Researcher: The target is the molybdopterin synthase sulfur carrier subunit from Algoriphagus: MAEKLIIKAFGMVAEEIGQSEIWLDSVSDTQELLAILKERYPGLEGMKFSLAVDKELVSENQKIDGAREVALLPPFSGG

The starting binder is a nanobody, numbered sequentially along its chain rather than by an antibody scheme: QVQLQESGGGLVQAGGSLRLSCVASGRTSKLAMNVWFRQAPGKERKFVAAIIDTLELSAESVKGRFTISRDNAKNTVHLQMNSLKPEDTAVYYCHSEGFNSGKEYWGKGTQVTVSS

What is the site like?

Modeller: It spans the target's strand residues Lys8, Phe10, Ala52, Glu69, Ala71 and Leu73, along with Gly11 and the helical Met12 and Glu15. It also takes in the loop from Asp54 to Leu57 and the tail from Pro74 to Gly79. All the structures and binding outcomes here are predictions, with no affinity measurements behind them. The starting nanobody has no dependable pose, so its residues have no assignable contacts.

Researcher: Is F99Y/G102P, in the binder's CDR3, a gain-of-affinity pair of swaps?

Modeller: No, predicted affinity is about unchanged, so the start remains the current lead. Tyr99 rests against the target's Gly11 and forms a backbone hydrogen bond with Met12, which Pro102 grazes. That bond needs no tyrosine hydroxyl, so the added group may contribute little.

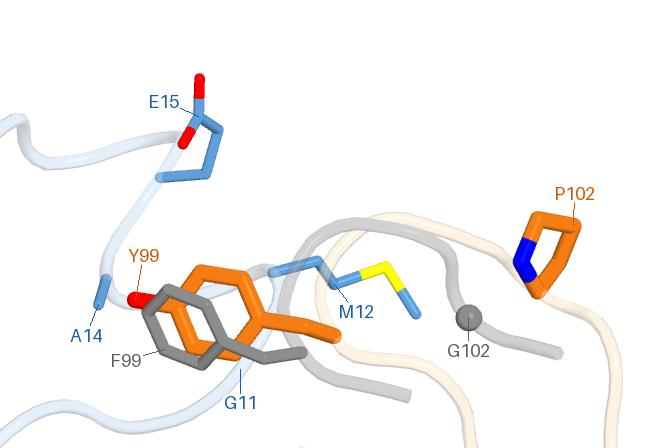
F99Y/G102P near the target's Gly11, Met12 and Glu15, with old side chains gray, new ones orange and target residues blue. In every panel, a dashed line is a polar contact in that particular model; only those that persist from model to model count as bonds in the text.

Researcher: Is M33E/D53V, in CDR1 and CDR2, a stronger or weaker binder than the current lead?

Modeller: Weaker, by prediction. It trades a greasy side chain for an acid and an acid for a greasy one, but with the pose still uncertain, contacts cannot explain the loss.

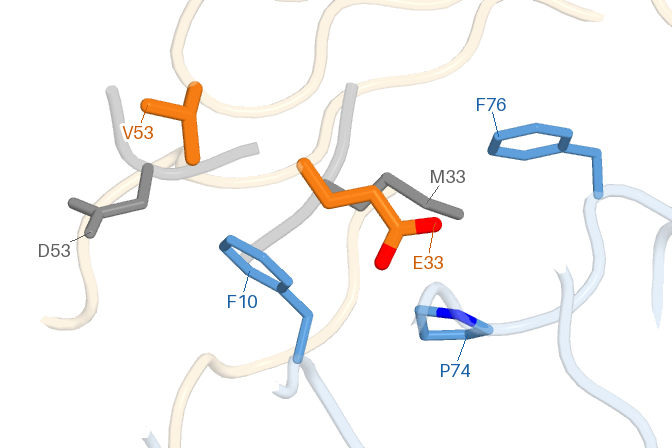
M33E/D53V with the target's Phe10, Pro74 and Phe76.

Researcher: With I52V in CDR2, does the binder become less sticky toward the target?

Modeller: No, it is predicted to be about equally sticky, and the swap is left behind. Val52 lies against the target's Phe10 and Leu73. Valine is only one carbon smaller and still branched and nonpolar, which probably suits those partners similarly.

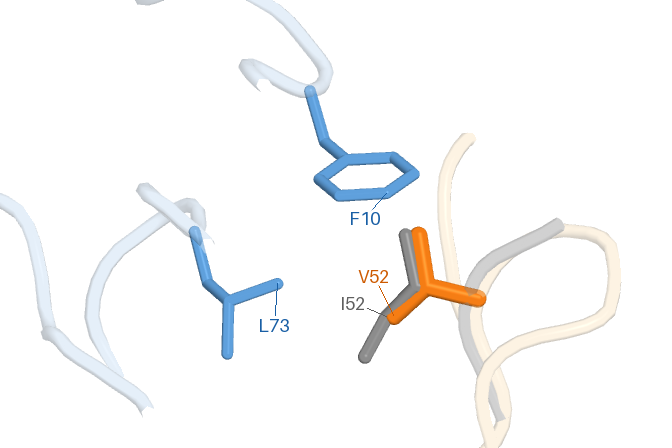
I52V with the target's Phe10 and Leu73.

Researcher: Does L57K, also in CDR2, compromise binding?

Modeller: Yes, it compromises predicted binding. A charge may be unwelcome in place of this leucine, though the variant has no reliable pose to support that reading.

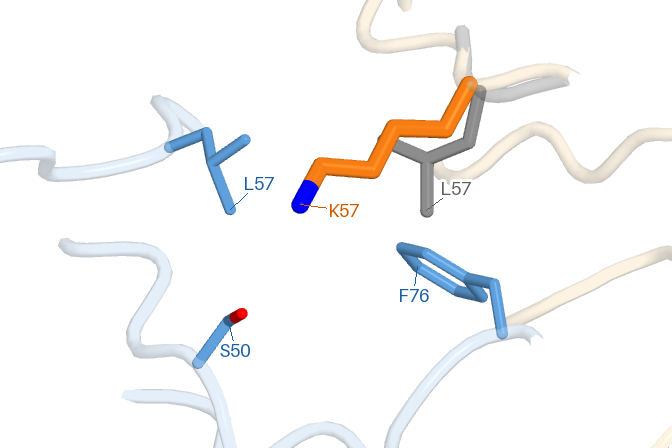
L57K with the target's Ser50, Leu57 and Phe76, the old binder laid onto the new pose.

Researcher: L55R/E97L, in CDR2 and CDR3: keep or toss?

Modeller: Toss; predicted binding worsens. The pair adds a positive charge and removes a negative one, but the placement remains unresolved, and neither swap can be singled out.

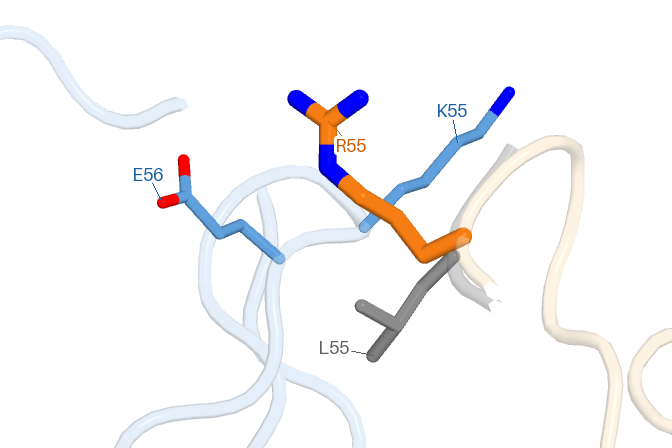
L55R with the target's Lys55 and Glu56, the old binder laid onto the new pose.

Researcher: Is L55V/E97M, at the same positions, a gain in affinity?

Modeller: No, it reduces predicted affinity. Both replacements are nonpolar this time, yet there is again no trustworthy pose from which to read a cause.

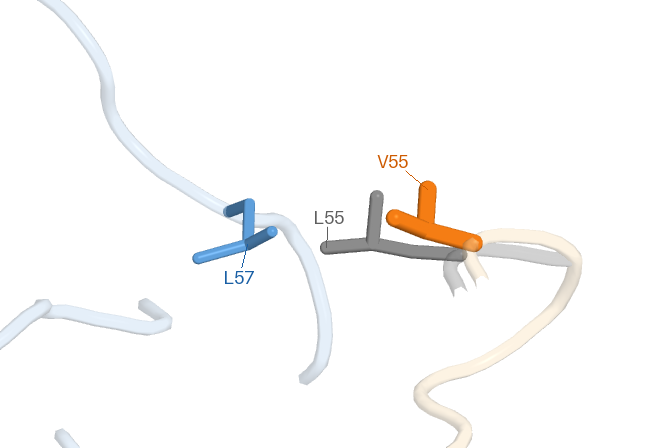
L55V with the target's Leu57, the old binder laid onto the new pose.

Researcher: Is D53E/E97D, lengthening one acid and shortening another, stronger or weaker?

Modeller: Neither; it is predicted to be about on par, so we stay with the start. Glu53 leans on the target's Phe10, and Asp97 brushes Pro75. Both charges are preserved, which may be why little changes.

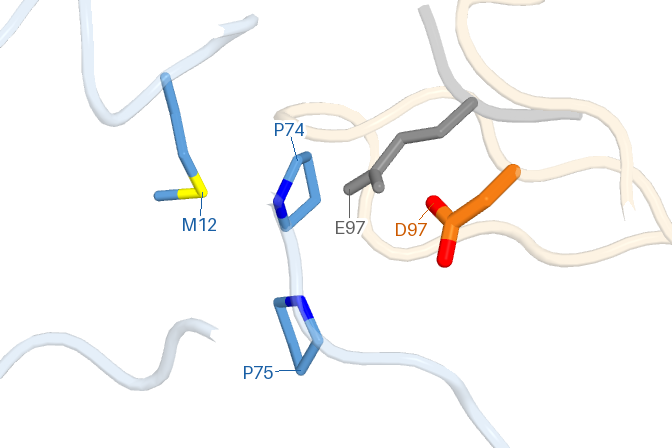
E97D with the target's Met12, Pro74 and Pro75.

Researcher: With L57V/S58Y in CDR2, does the binder become less sticky?

Modeller: No, it is predicted to become stickier, and this variant is now the current lead. Val57 nestles against the target's Ala52 and Leu57, while Tyr58 makes backbone-to-backbone hydrogen bonds with the target's Lys55 and Leu57. That resembles the pairing of strand edges. Valine and tyrosine both favor extended backbones, so either or both could be helping.

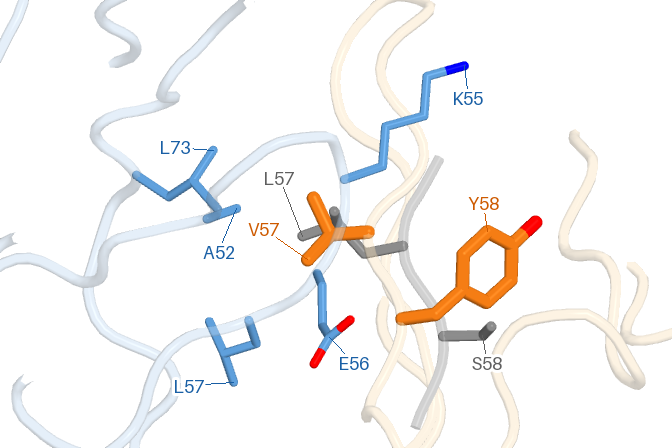
L57V/S58Y with the target's Ala52, Lys55, Glu56, Leu57 and Leu73.

Researcher: The binder's Val57 now touches the target's Ala52 and Leu57. Does V57P compromise binding?

Modeller: Yes, severely in the prediction, and the pose is no longer dependable. Proline's ring restricts the backbone and removes an amide hydrogen, plausibly distorting the stretch that pairs with the target through Tyr58.

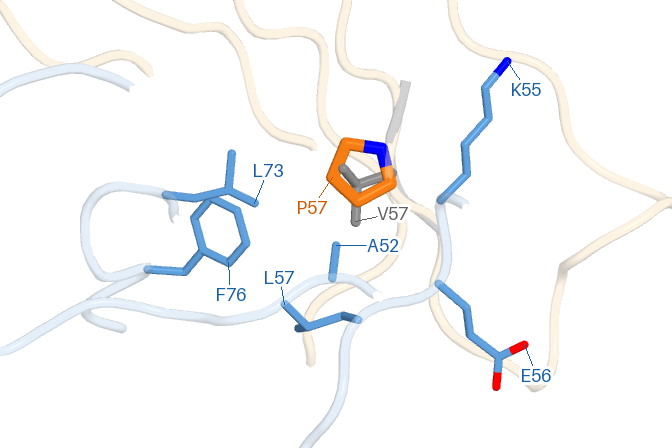
V57P with the target's Ala52, Lys55 and Leu57, the variant laid onto the earlier design's pose.

Researcher: The binder's Ala32 in CDR1 has no steady contact, and its Leu55 touches the target's Phe10. A32Y/L55Y: keep or toss?

Modeller: Keep; predicted binding improves, giving a new current lead. Tyr55 spreads across the target's Lys8, Phe10, Lys55, Glu69, Ala71 and Leu73, and hydrogen bonds to Glu69. Tyr32 only skims Pro74. The binder's Val57 also gains the target's Lys55 and Glu56, while Phe99 loses Pro74.

A broad ring with a polar tip suits this mix of nonpolar and charged residues. Tyr55 therefore looks the likelier contributor, although the two swaps are not separated.

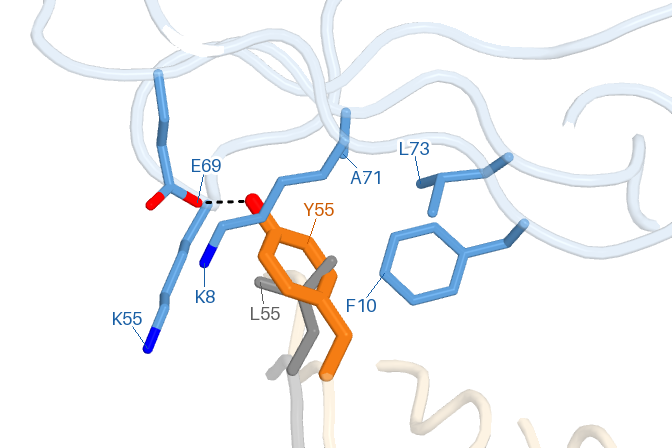
L55Y with the target's Lys8, Phe10, Lys55, Glu69, Ala71 and Leu73.

Researcher: Tyr55 covers that patch, and Tyr58 pairs with the target's backbone. Is Y55I/Y58L a gain in affinity?

Modeller: No, predicted affinity drops sharply and the pose becomes uncertain. Isoleucine has neither the ring's breadth nor a hydroxyl for Glu69. That could account for it, but leucine at 58 may share the blame.

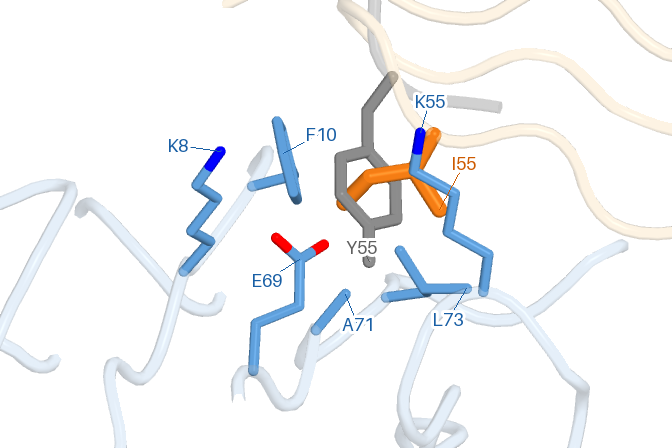
Y55I with the target's Lys8, Phe10, Glu69 and Leu73.

Researcher: Y55K/E56D replaces the same tyrosine and the binder's Glu56, which just grazes the target's Lys55. Stronger or weaker?

Modeller: Predicted to be much weaker, with no settled pose. Lysine could in principle pair with the target's Glu69, but it would also sit near two target lysines and cover Phe10 poorly. The shorter acid's part is unknown.

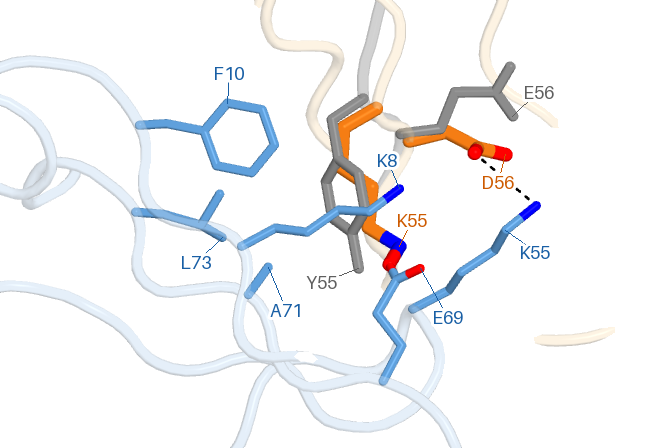
Y55K/E56D with the target's Lys8, Phe10, Lys55 and Glu69.

Researcher: The binder's Glu97 lightly touches the target's Pro75 and Ser77. With E97D alone, does it become less sticky?

Modeller: No, about equally sticky by prediction, so Glu97 stays. Asp97 has no steady contact, while the binder's Phe37 picks up the target's Phe76. The glutamate was probably contributing little that shortening could take away.

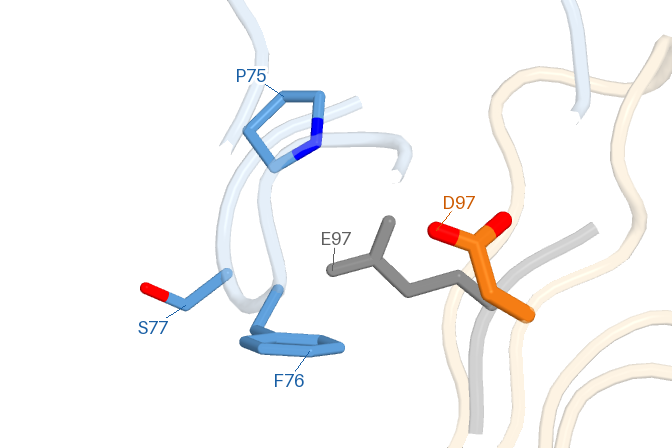
E97D with the target's Pro75, Phe76 and Ser77.

Researcher: Tyr55 sits on the Phe10 patch, and the binder's Phe99 lies against the target's Gly11 and Glu15. Does Y55W/F99Y compromise binding?

Modeller: Yes, the predicted loss is large. Trp55 keeps most of the tyrosine's partners, including a hydrogen bond to Glu69, but exchanges Lys8 for the target's Ala52, which the binder's Val57 loses. Tyr99 hydrogen bonds to Glu15 in place of the former packing. The bigger ring might crowd Val57, but these modest shifts do not really explain so large a drop.

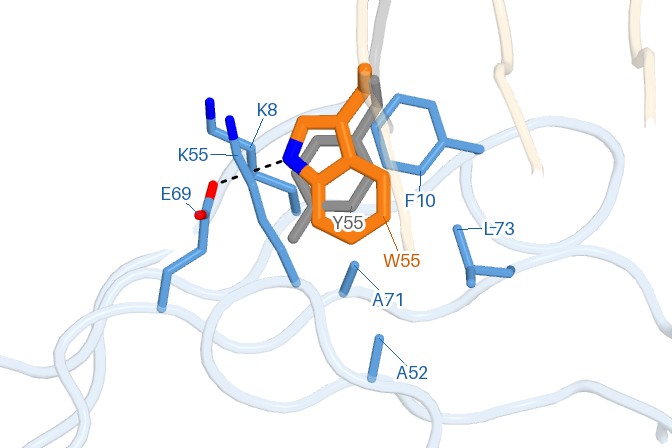
Y55W with the target's Lys8, Phe10, Ala52 and Glu69.

Researcher: Back to Glu97 and its faint contact with Pro75 and Ser77. E97Q: keep or toss?

Modeller: Keep; predicted binding improves, and this becomes the current lead. Gln97 hydrogen bonds to the backbone of the target's Pro75. Elsewhere, the binder's Ile52 gains Pro74, and Val57 loses the target's Lys55 and Glu56.

Glutamine has glutamate's reach, but its amide can donate a hydrogen bond to a backbone carbonyl. Neither charged glutamate nor aspartate can, which likely explains why exchanging those two makes no difference.

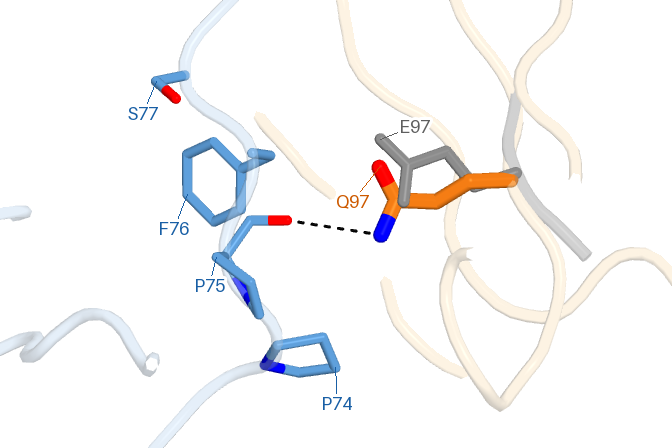
E97Q with the target's Pro74, Pro75, Phe76 and Ser77.

Researcher: The binder's Asn100 in CDR3 rests on the target's Met12. Is N100I a gain-of-affinity swap?

Modeller: No, it reduces predicted affinity. Ile100 finds no steady partner, Phe99 loses Glu15, and Ile52 shifts from the target's Pro74 to Leu73. Isoleucine might seem a natural match for methionine, but asparagine permits backbone turns that a branched residue resists, so the loop's shape may matter more.

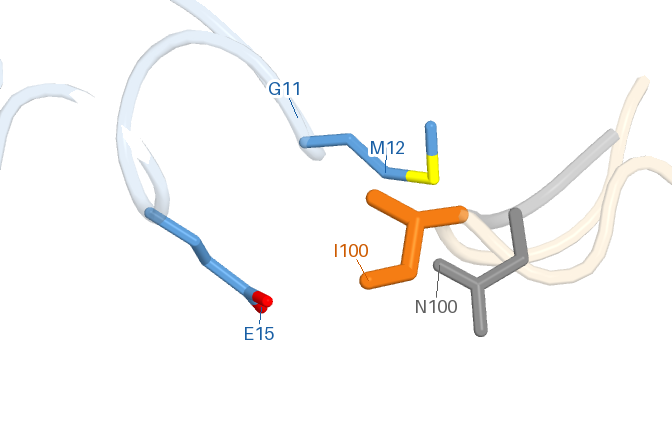
N100I with the target's Gly11, Met12 and Glu15.

Researcher: The binder's Asp53 has no steady contact, while Phe99 touches the target's Gly11, Met12 and Glu15. Is D53E/F99K stronger or weaker?

Modeller: Neither; the prediction puts it about level, and the current lead stands. Glu53 reaches the target's Phe10, while Lys99 keeps only Gly11 and shows no salt bridge to Glu15. Either the ring is dispensable or the two changes offset each other.

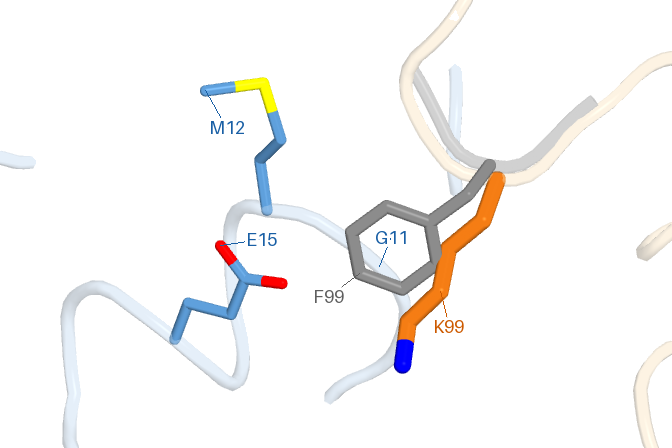
F99K with the target's Gly11, Met12 and Glu15.

Researcher: Ile52 now touches the target's Phe10 and Pro74. With I52V in this setting, does the binder become less sticky?

Modeller: No, predicted stickiness is about the same, and Ile52 stays. Val52 retains Phe10 but lets go of Pro74, suggesting that this extra contact is worth little.

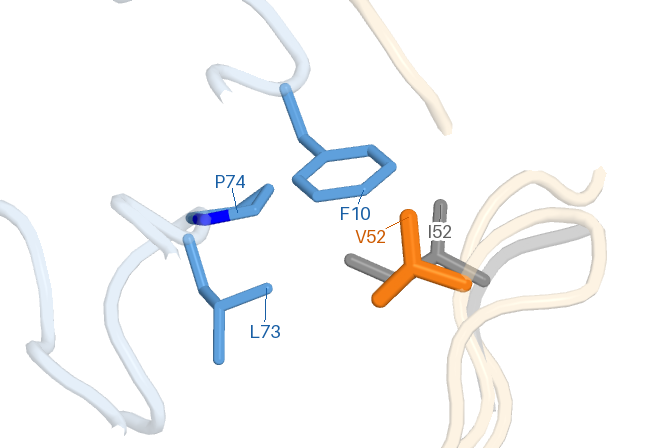
I52V with the target's Phe10, Leu73 and Pro74.

Researcher: Tyr55 still covers the Phe10 patch and bonds to Glu69, and Tyr58 still pairs with the target's backbone. Does Y55N/Y58K compromise binding?

Modeller: Yes, heavily in the prediction, leaving no reliable pose. Asparagine can hydrogen bond, but is probably too small to cover the patch and reach Glu69. Lysine at 58 could also hurt, as it would lie near the target's Lys55.

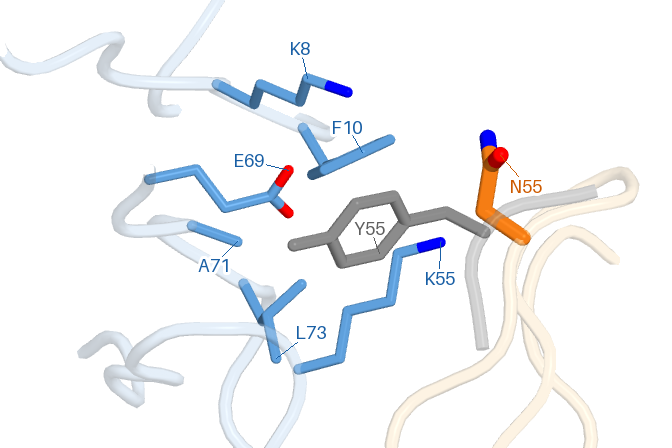
Y55N with the target's Lys8, Phe10, Lys55 and Glu69, the variant laid onto the earlier design's pose.

Researcher: Which design comes out best overall?

Modeller: The one carrying A32Y/L55Y/L57V/S58Y/E97Q: QVQLQESGGGLVQAGGSLRLSCVASGRTSKLYMNVWFRQAPGKERKFVAAIIDTYEVYAESVKGRFTISRDNAKNTVHLQMNSLKPEDTAVYYCHSQGFNSGKEYWGKGTQVTVSS

It is predicted to bind far better than the start, with moderate confidence in its interface.

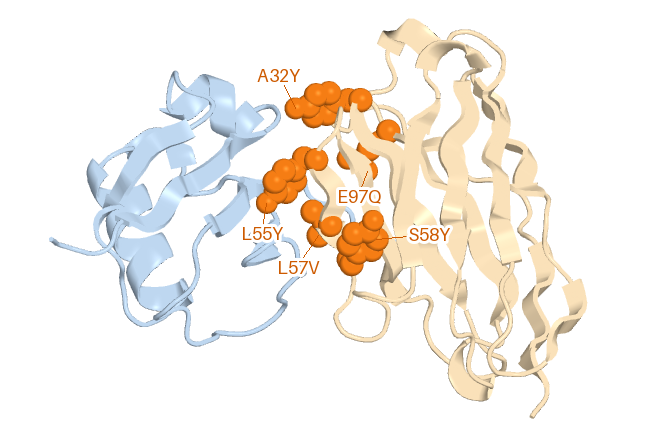
The whole final complex, target pale blue and binder pale orange, with side chains that differ from the start as orange spheres.

Researcher: So what does this target want from a binder?

Modeller: The predictions favor an interface centered on CDR2. At binder position 55 they favor tyrosine, covering the target's Phe10 patch and bonding to Glu69. At 57 they favor a compact nonpolar residue such as valine against the target's Ala52, Leu57 and Leu73, with Tyr58 pairing backbones beside it. At 97 they favor glutamine, a neutral donor for the Pro75 backbone.

Around these, the binder's Met33, Val35, Phe47 and Ala50 give the target's Phe76 a nonpolar seat, and Tyr32 bonds to the Gly11 backbone, though none is tested alone. Position 52 accepts isoleucine or valine, and 99 may have some latitude.

The predictions argue against proline or lysine at 57 and isoleucine in place of Asn100. They also argue against replacing Tyr55: every variant that does so fares far worse, although each carries a second swap.